Student: The target is organic hydroperoxide resistance protein from Mycobacteriales.

Its sequence: MTVTPVYRVSSTSRGGGRDGEVVSDSGRIDLTLAPPVEMGGNGDGSNPEELFSAGWAACFMGALRLVSKNAGVAVPEGTEVRVTVGIGKDDADDGFGLTGDIDVYLPGLDTAQANELALAAHGFCPYSKATRGNIVSTVTSRV

The starting minibinder: GYSSSEELAEAVLEAFKEEFPKAYEEYRGDVLEAFEYFREFVRLVREEGLSSDEAFQRVAQKMFDSGKGHLARYLVMYTVALRKLLAAQ

Modelled complex:
Amino acid sequence: MTVTPVYRVSSTSRGGGRDGEVVSDSGRIDLTLAPPVEMGGNGDGSNPEELFSAGWAACFMGALRLVSKNAGVAVPEGTEVRVTVGIGKDDADDGFGLTGDIDVYLPGLDTAQANELALAAHGFCPYSKATRGNIVSTVTSRV
Amino acid sequence: GYSSSEELAEAVLEAFKEEFPKAYEEYRGDVLEAFEYFREFVRLVREEGLSSDEAFQRVAQKMFDSGKGHLARYLVMYTVALRKLLAAQ
């Protein structure tokens, strides 16, 4: 697969990484990072897992709306995409890995159609494509 | 009715062309490639007795495992065309 970019953006990490700052070139992302309390930090900042989950959720919603439009199906008012990113020890090596669980809420839609759209969105979403075969992930829908 | 999974799938391809003519015209290669996955969807439901949810999940997973996840949106369009075809019967 080859991609010719139509949009490029950079972000810069300074300081300790997980205990530092991250700033995008536009300045629209300008965040203090700190490990969460669950990992022994003070919790006074964001973390890479929150950033990844936010980007994936937004990207997935765009994919969901596109595949729904392609199929002539209106996306219901109140639709939500929730992405939960986990981090843990990778059983295959000495490192760490991620998980990603995607919950799609399509209130009032036909149950089978909601499942179909969620799976199609997972096939189309660039974050889902980027992680395929490398992150254990689930996709579920609710109506 | 339809006497075979292939007969039903072919009828849905014709319904797809009527329902989504721009997609068929502009993305014919991808649409026809996705049709092969739709054949499998129909076969799983009619011949192996899977629910539509189970069949769709299995076929979508095959698409993902083969690097063809981008085609799953056409699979949805086939199931829309299928539902409309059957409702008109």

Where is the site?

Tutor: It is mostly helical, spanning target Val67 to Val73 and Asp110 to Phe124, plus Arg132. All structures and binding outcomes here come from computer prediction, not measurement.

Student: What does the first trial, F56D+H70N+V76L+T79Y, do to the binder?

Tutor: Binder Phe56, Val76 and Thr79 meet target Glu116, Phe56 also covers target Leu119, and binder His70 shares a backbone hydrogen bond with target Gly123. The variant is a far poorer predicted binder, with no reliable placement. Putting aspartate near a glutamate may contribute.

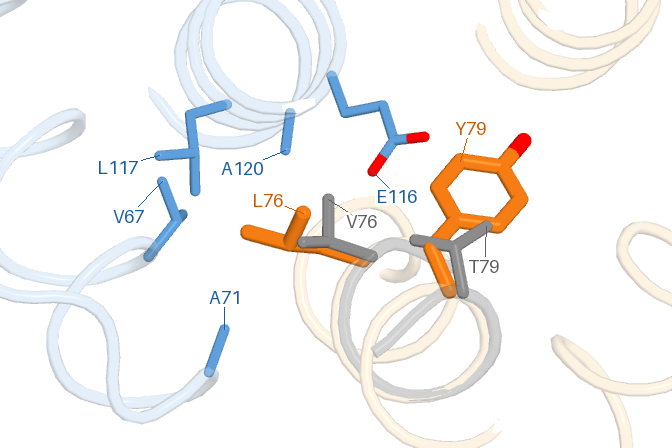
V76L and T79Y are overlaid on the earlier pose near target Glu116 and Leu117, with old side chains gray, new ones orange and target residues blue. Each close-up shows one of several predicted models, with close polar atoms joined by dashes; a bond that most other predictions lack is treated as absent in the text.

Student: And F20W+F56L+F64W+R73P?

Tutor: In order, the original residues touch target Ala71; Glu116 and Leu119; Leu119, His122, Gly123 and Arg132; and Val67, Asn70 and Phe124. The predicted loss is large, leaving no trustworthy pose. Proline may disrupt its helix, though any of these mutations could matter.

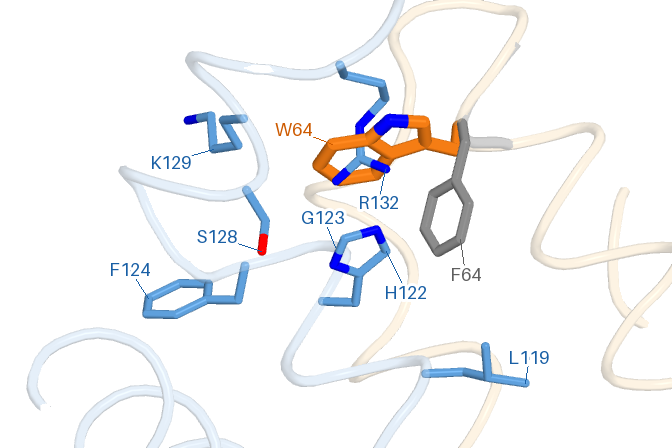
F64W is overlaid on the earlier pose near target His122 and Arg132.

Student: What about F56R+V76D?

Tutor: Both original side chains rest against target Glu116. This pair is expected to hurt badly, and no convincing complex forms. Charges probably substitute poorly for nonpolar packing here.

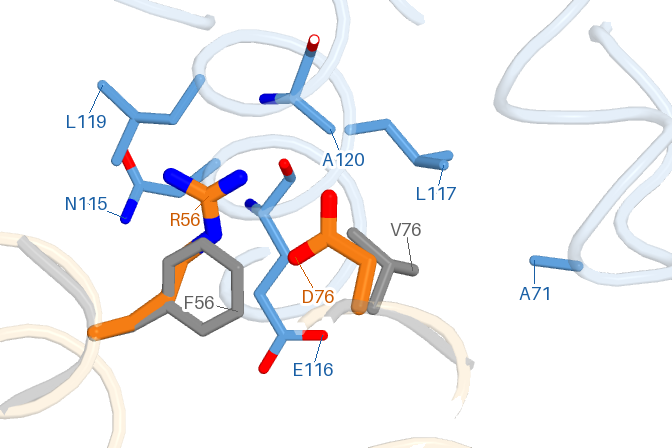
V76D and F56R are superimposed on the earlier pose around target Glu116 and Leu119.

Student: How does H70L+V80A fare?

Tutor: Binder His70 bonds to target Gly123, while binder Val80 grazes target Ala71 and Gln113. The variant comes out behind in the prediction. The leucine reaches target Phe124, but binder Arg73 loses target Val67 and Asn70, which may outweigh the added contacts.

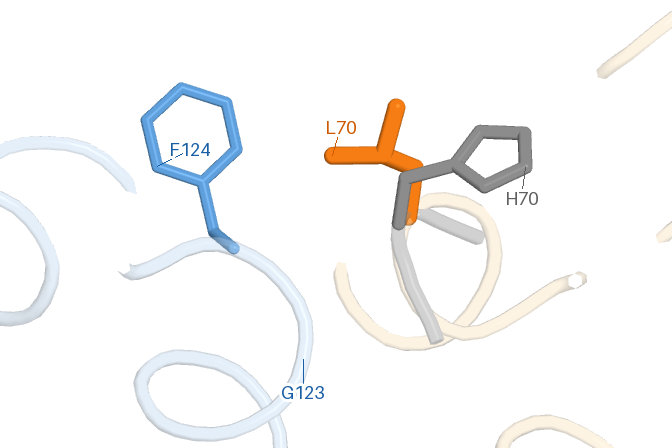
H70L appears beside target Gly123 and Phe124.

Student: And R73I+M77Y?

Tutor: Binder Arg73 contacts target Val67 and Phe124 and hydrogen-bonds to Asn70; binder Met77 lies against target Asn70 and Ala71. This is expected to be a weaker binder. Tyrosine keeps methionine's contacts and bonds to target Asn70's backbone, but isoleucine retains only Val67, possibly a poor trade.

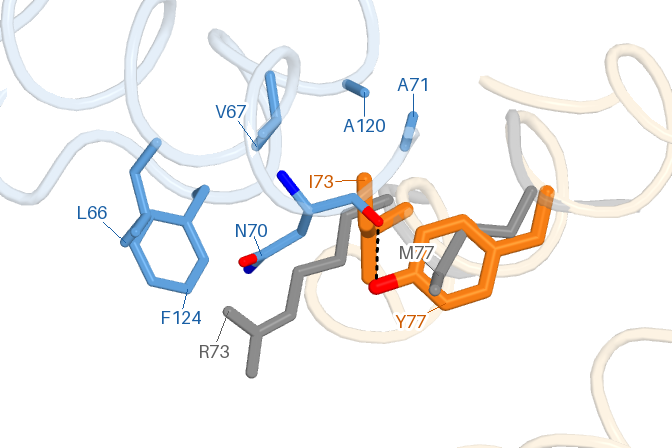
R73I and M77Y are shown with target Val67, Asn70 and Ala71.

Student: What happens with D53L+F64L+A72G+V80N?

Tutor: Binder Asp53 touches target Ala112, Phe64 the patch around target His122, and Ala72 target Ala120; binder Val80 contributes little contact. The prediction puts this far behind, without a dependable pose. Leucine may cover less surface, and glycine may loosen its helix.

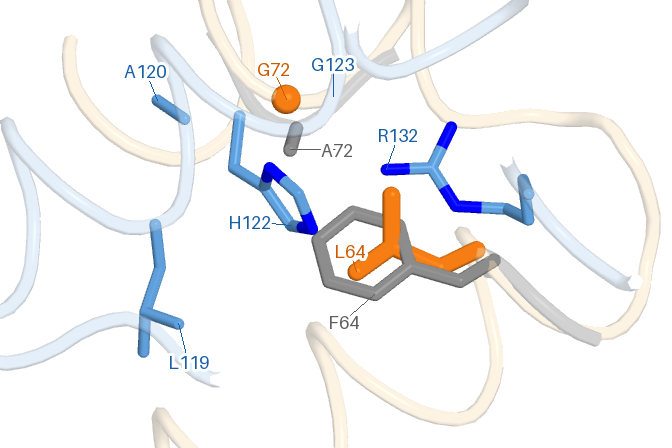
F64L and A72G are shown near target Ala120 and His122.

Student: And G69F+R73E?

Tutor: Binder Gly69 skims target Gly123 and Phe124, and binder Arg73 spans target Val67, Asn70 and Phe124. It is a large predicted loss, with no clear docking. Crowding by the ring or the reversed charge could be responsible.

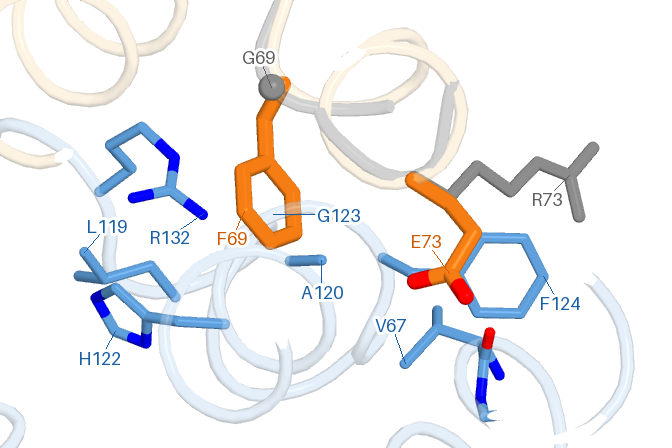
R73E and G69F are overlaid on the earlier pose near target Val67, Gly123 and Phe124.

Student: What about A72I+T79K?

Tutor: Binder Ala72 sits on target Ala120, and binder Thr79 hydrogen-bonds to target Glu116. This is a better predicted binder and replaces the start as the working design. Isoleucine keeps the Ala120 contact and lysine forms a salt bridge with Glu116, so fuller packing or charge pairing may help. Some neighboring contacts lapse, however, and binder Asp53 now lies near the like-charged Glu116.

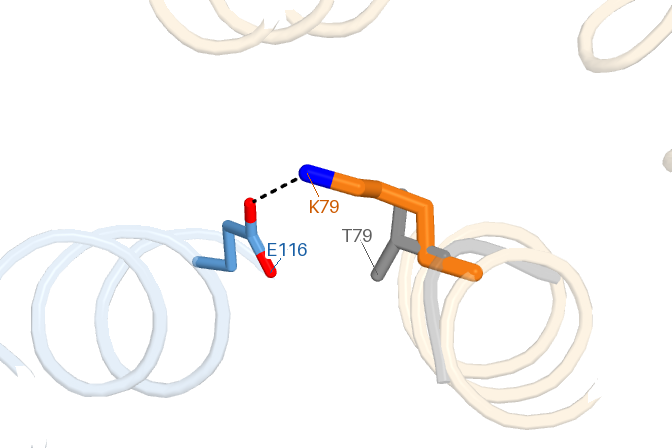
T79K is shown with target Glu116.

Student: From there, E19V+R73Q?

Tutor: Binder Glu19 has no lasting target contact; binder Arg73 still meets target Val67, Asn70 and Phe124. The pair is expected to help and is carried forward. Valine stays off the target and glutamine keeps only Val67, so the contacts do not explain the gain.

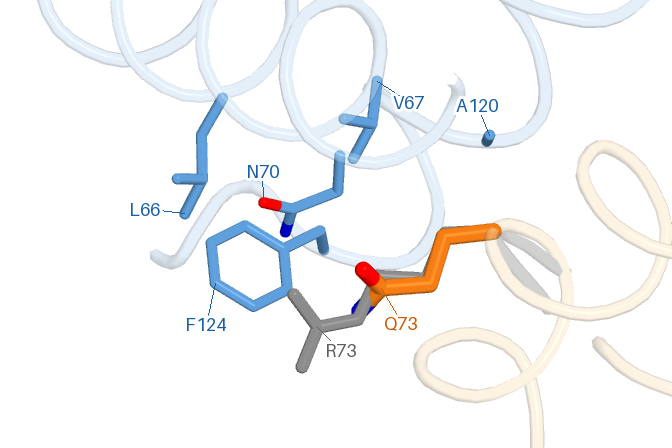
R73Q appears with target Val67, Asn70 and Phe124.

Student: And F56K+R83T?

Tutor: Binder Phe56 covers target Glu116 and Leu119, while binder Arg83 here only brushes target Gln113 and Glu116. The variant is expected to be a much weaker binder. Lysine pairs with Glu116 and bonds to target Ala112's backbone but loses Leu119; threonine makes no stable contact. The polar bonds apparently cannot replace what is removed.

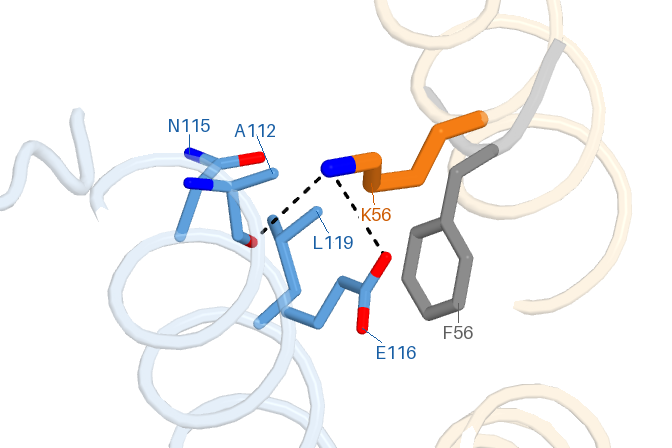
F56K is shown among target Ala112, Glu116 and Leu119.

Student: How about D53S+K79T?

Tutor: Binder Asp53 sits close to target Glu116, which forms a salt bridge with binder Lys79. This comes out ahead in the prediction and becomes the working design. The restored threonine hydrogen-bonds to Glu116, and serine grazes target Ala112 and Asn115. Relief of charge repulsion is plausible, though neither mutation is tested alone.

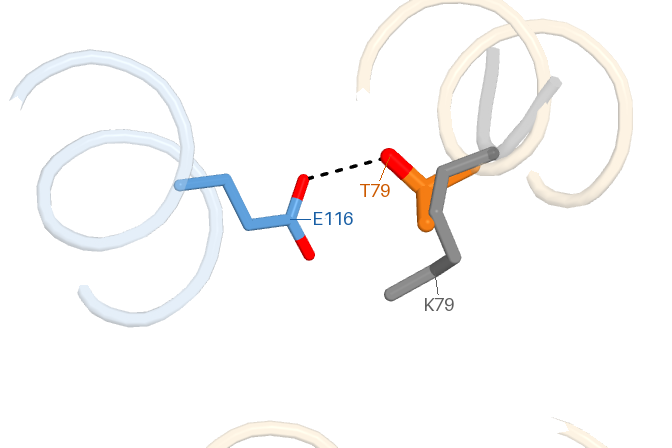
K79T is shown with target Glu116.

Student: And Y27H+Q57N?

Tutor: Binder Tyr27 makes no persistent contact, and binder Gln57 here leans on target Leu119. Predicted binding is essentially unchanged, so the working design stays. Histidine remains off the target, while asparagine hydrogen-bonds to target Asn115 instead, perhaps an even exchange.

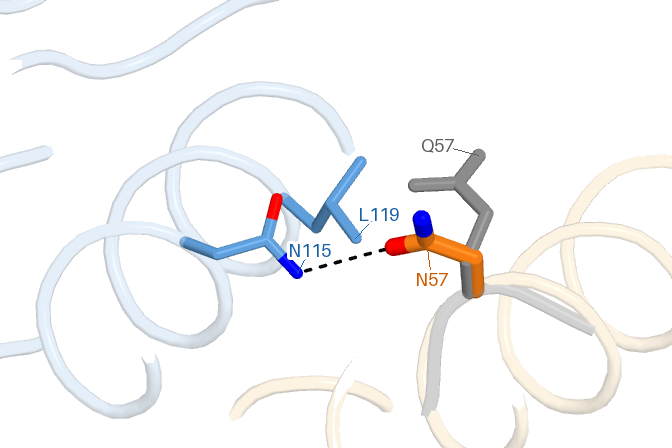
Q57N appears beside target Asn115 and Leu119.

Student: What of F35Y+F41Y+S52K+Y78H?

Tutor: Of these, only binder Ser52 reaches the target, lightly, at Ala112. The result is a predicted gain, and all four mutations are kept. Binder Lys52 settles against Ala112, and binder Tyr41 brushes target Glu116; the others make no consistent contact. Added packing may help, as may changes within the binder.

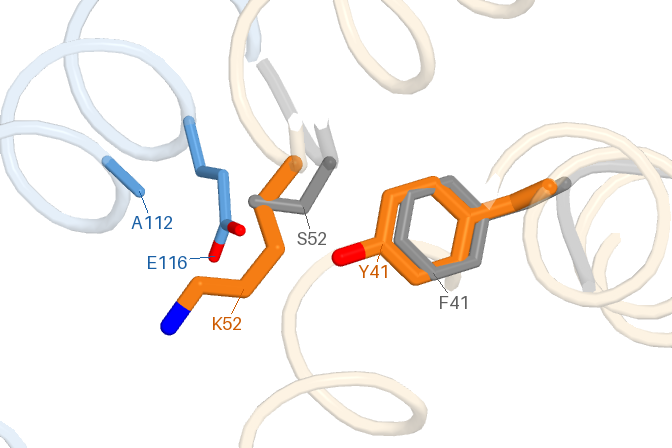
S52K and F41Y are shown with target Ala112 and Glu116.

Student: And I72T+M77Q?

Tutor: Binder Ile72 rests on target Leu119 and Ala120, and binder Met77 on target Asn70 and Ala71. This is a poorer predicted binder. Threonine keeps only Ala120, and glutamine only bonds to Asn70's backbone, suggesting that nonpolar coverage matters despite contacts gained elsewhere.

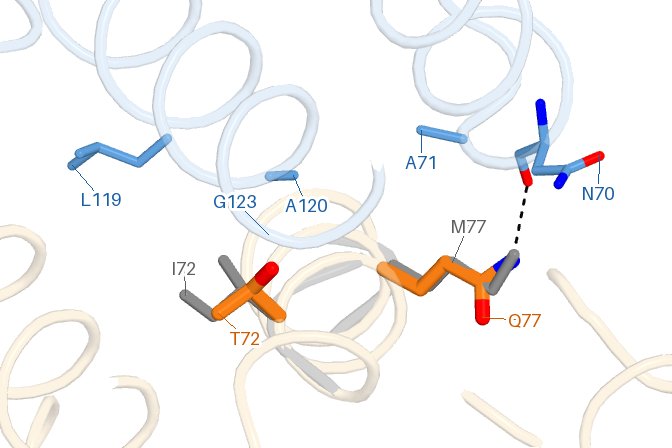
I72T and M77Q appear with target Asn70, Ala71, Leu119 and Ala120.

Student: What does F56M+F64V do?

Tutor: Binder Phe56 covers target Glu116 and Leu119, and binder Phe64 meets target His122, Gly123 and Arg132. The change is expected to hurt greatly. Methionine retains only Glu116 and valine only Arg132, probably because neither offers a ring's broad face.

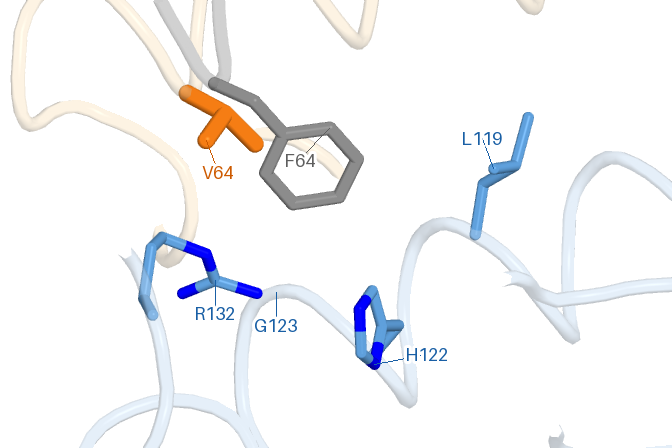
F64V is shown near target His122, Gly123 and Arg132.

Student: And F56L+F64D?

Tutor: The same rings are replaced, starting from the same contacts. The variant falls far behind in the prediction and has no credible placement. Lost aromatic packing is again a likely cause.

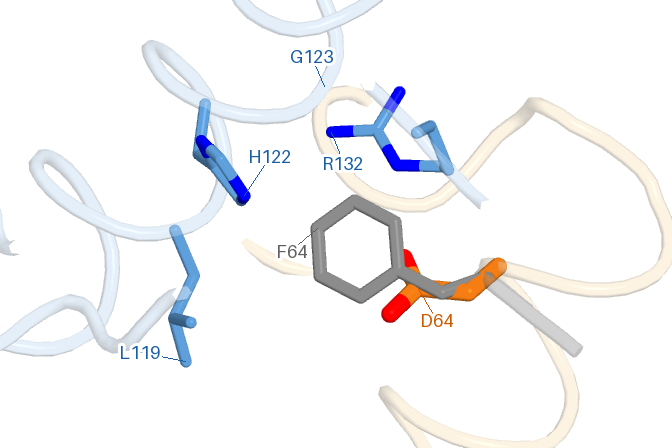
F64D is overlaid on the earlier pose near target His122 and Arg132.

Student: Which design is best overall?

Tutor: The working design carrying E19V+F35Y+F41Y+S52K+D53S+A72I+R73Q+Y78H. It is a far better predicted binder than the start, with a confidently modelled interface.

Its sequence: GYSSSEELAEAVLEAFKEVFPKAYEEYRGDVLEAYEYFREYVRLVREEGLSKSEAFQRVAQKMFDSGKGHLIQYLVMHTVALRKLLAAQ

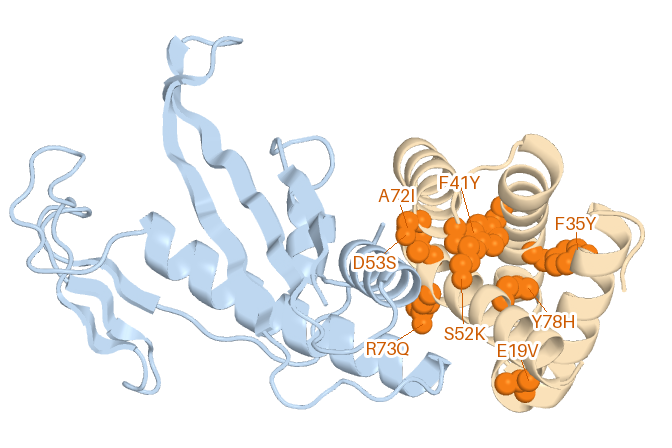
The final complex shows the target in pale blue and the binder in pale orange, with side chains that differ from the start as orange spheres.

Student: So what does this target want from a binder?

Tutor: The predictions favor phenylalanine at binder position 56, over target Glu116 and Leu119, and at 64, against target His122, Gly123 and Arg132. Every trial replacing either is a large predicted loss, although none changes just one residue. They also favor nonpolar binder side chains nearby: Ile72 on target Leu119 and Ala120, Val76 on target Glu116, and Met77 and Phe20 on target Ala71.

Among polar binder residues, the favored design has Thr79 hydrogen-bonding to target Glu116, Arg83 forming salt bridges with target Asp110 and Glu116, Lys52 on target Ala112, and Gln73 on target Val67. The predictions argue against acidic side chains near target Glu116, and against trading broad nonpolar packing for isolated polar bonds.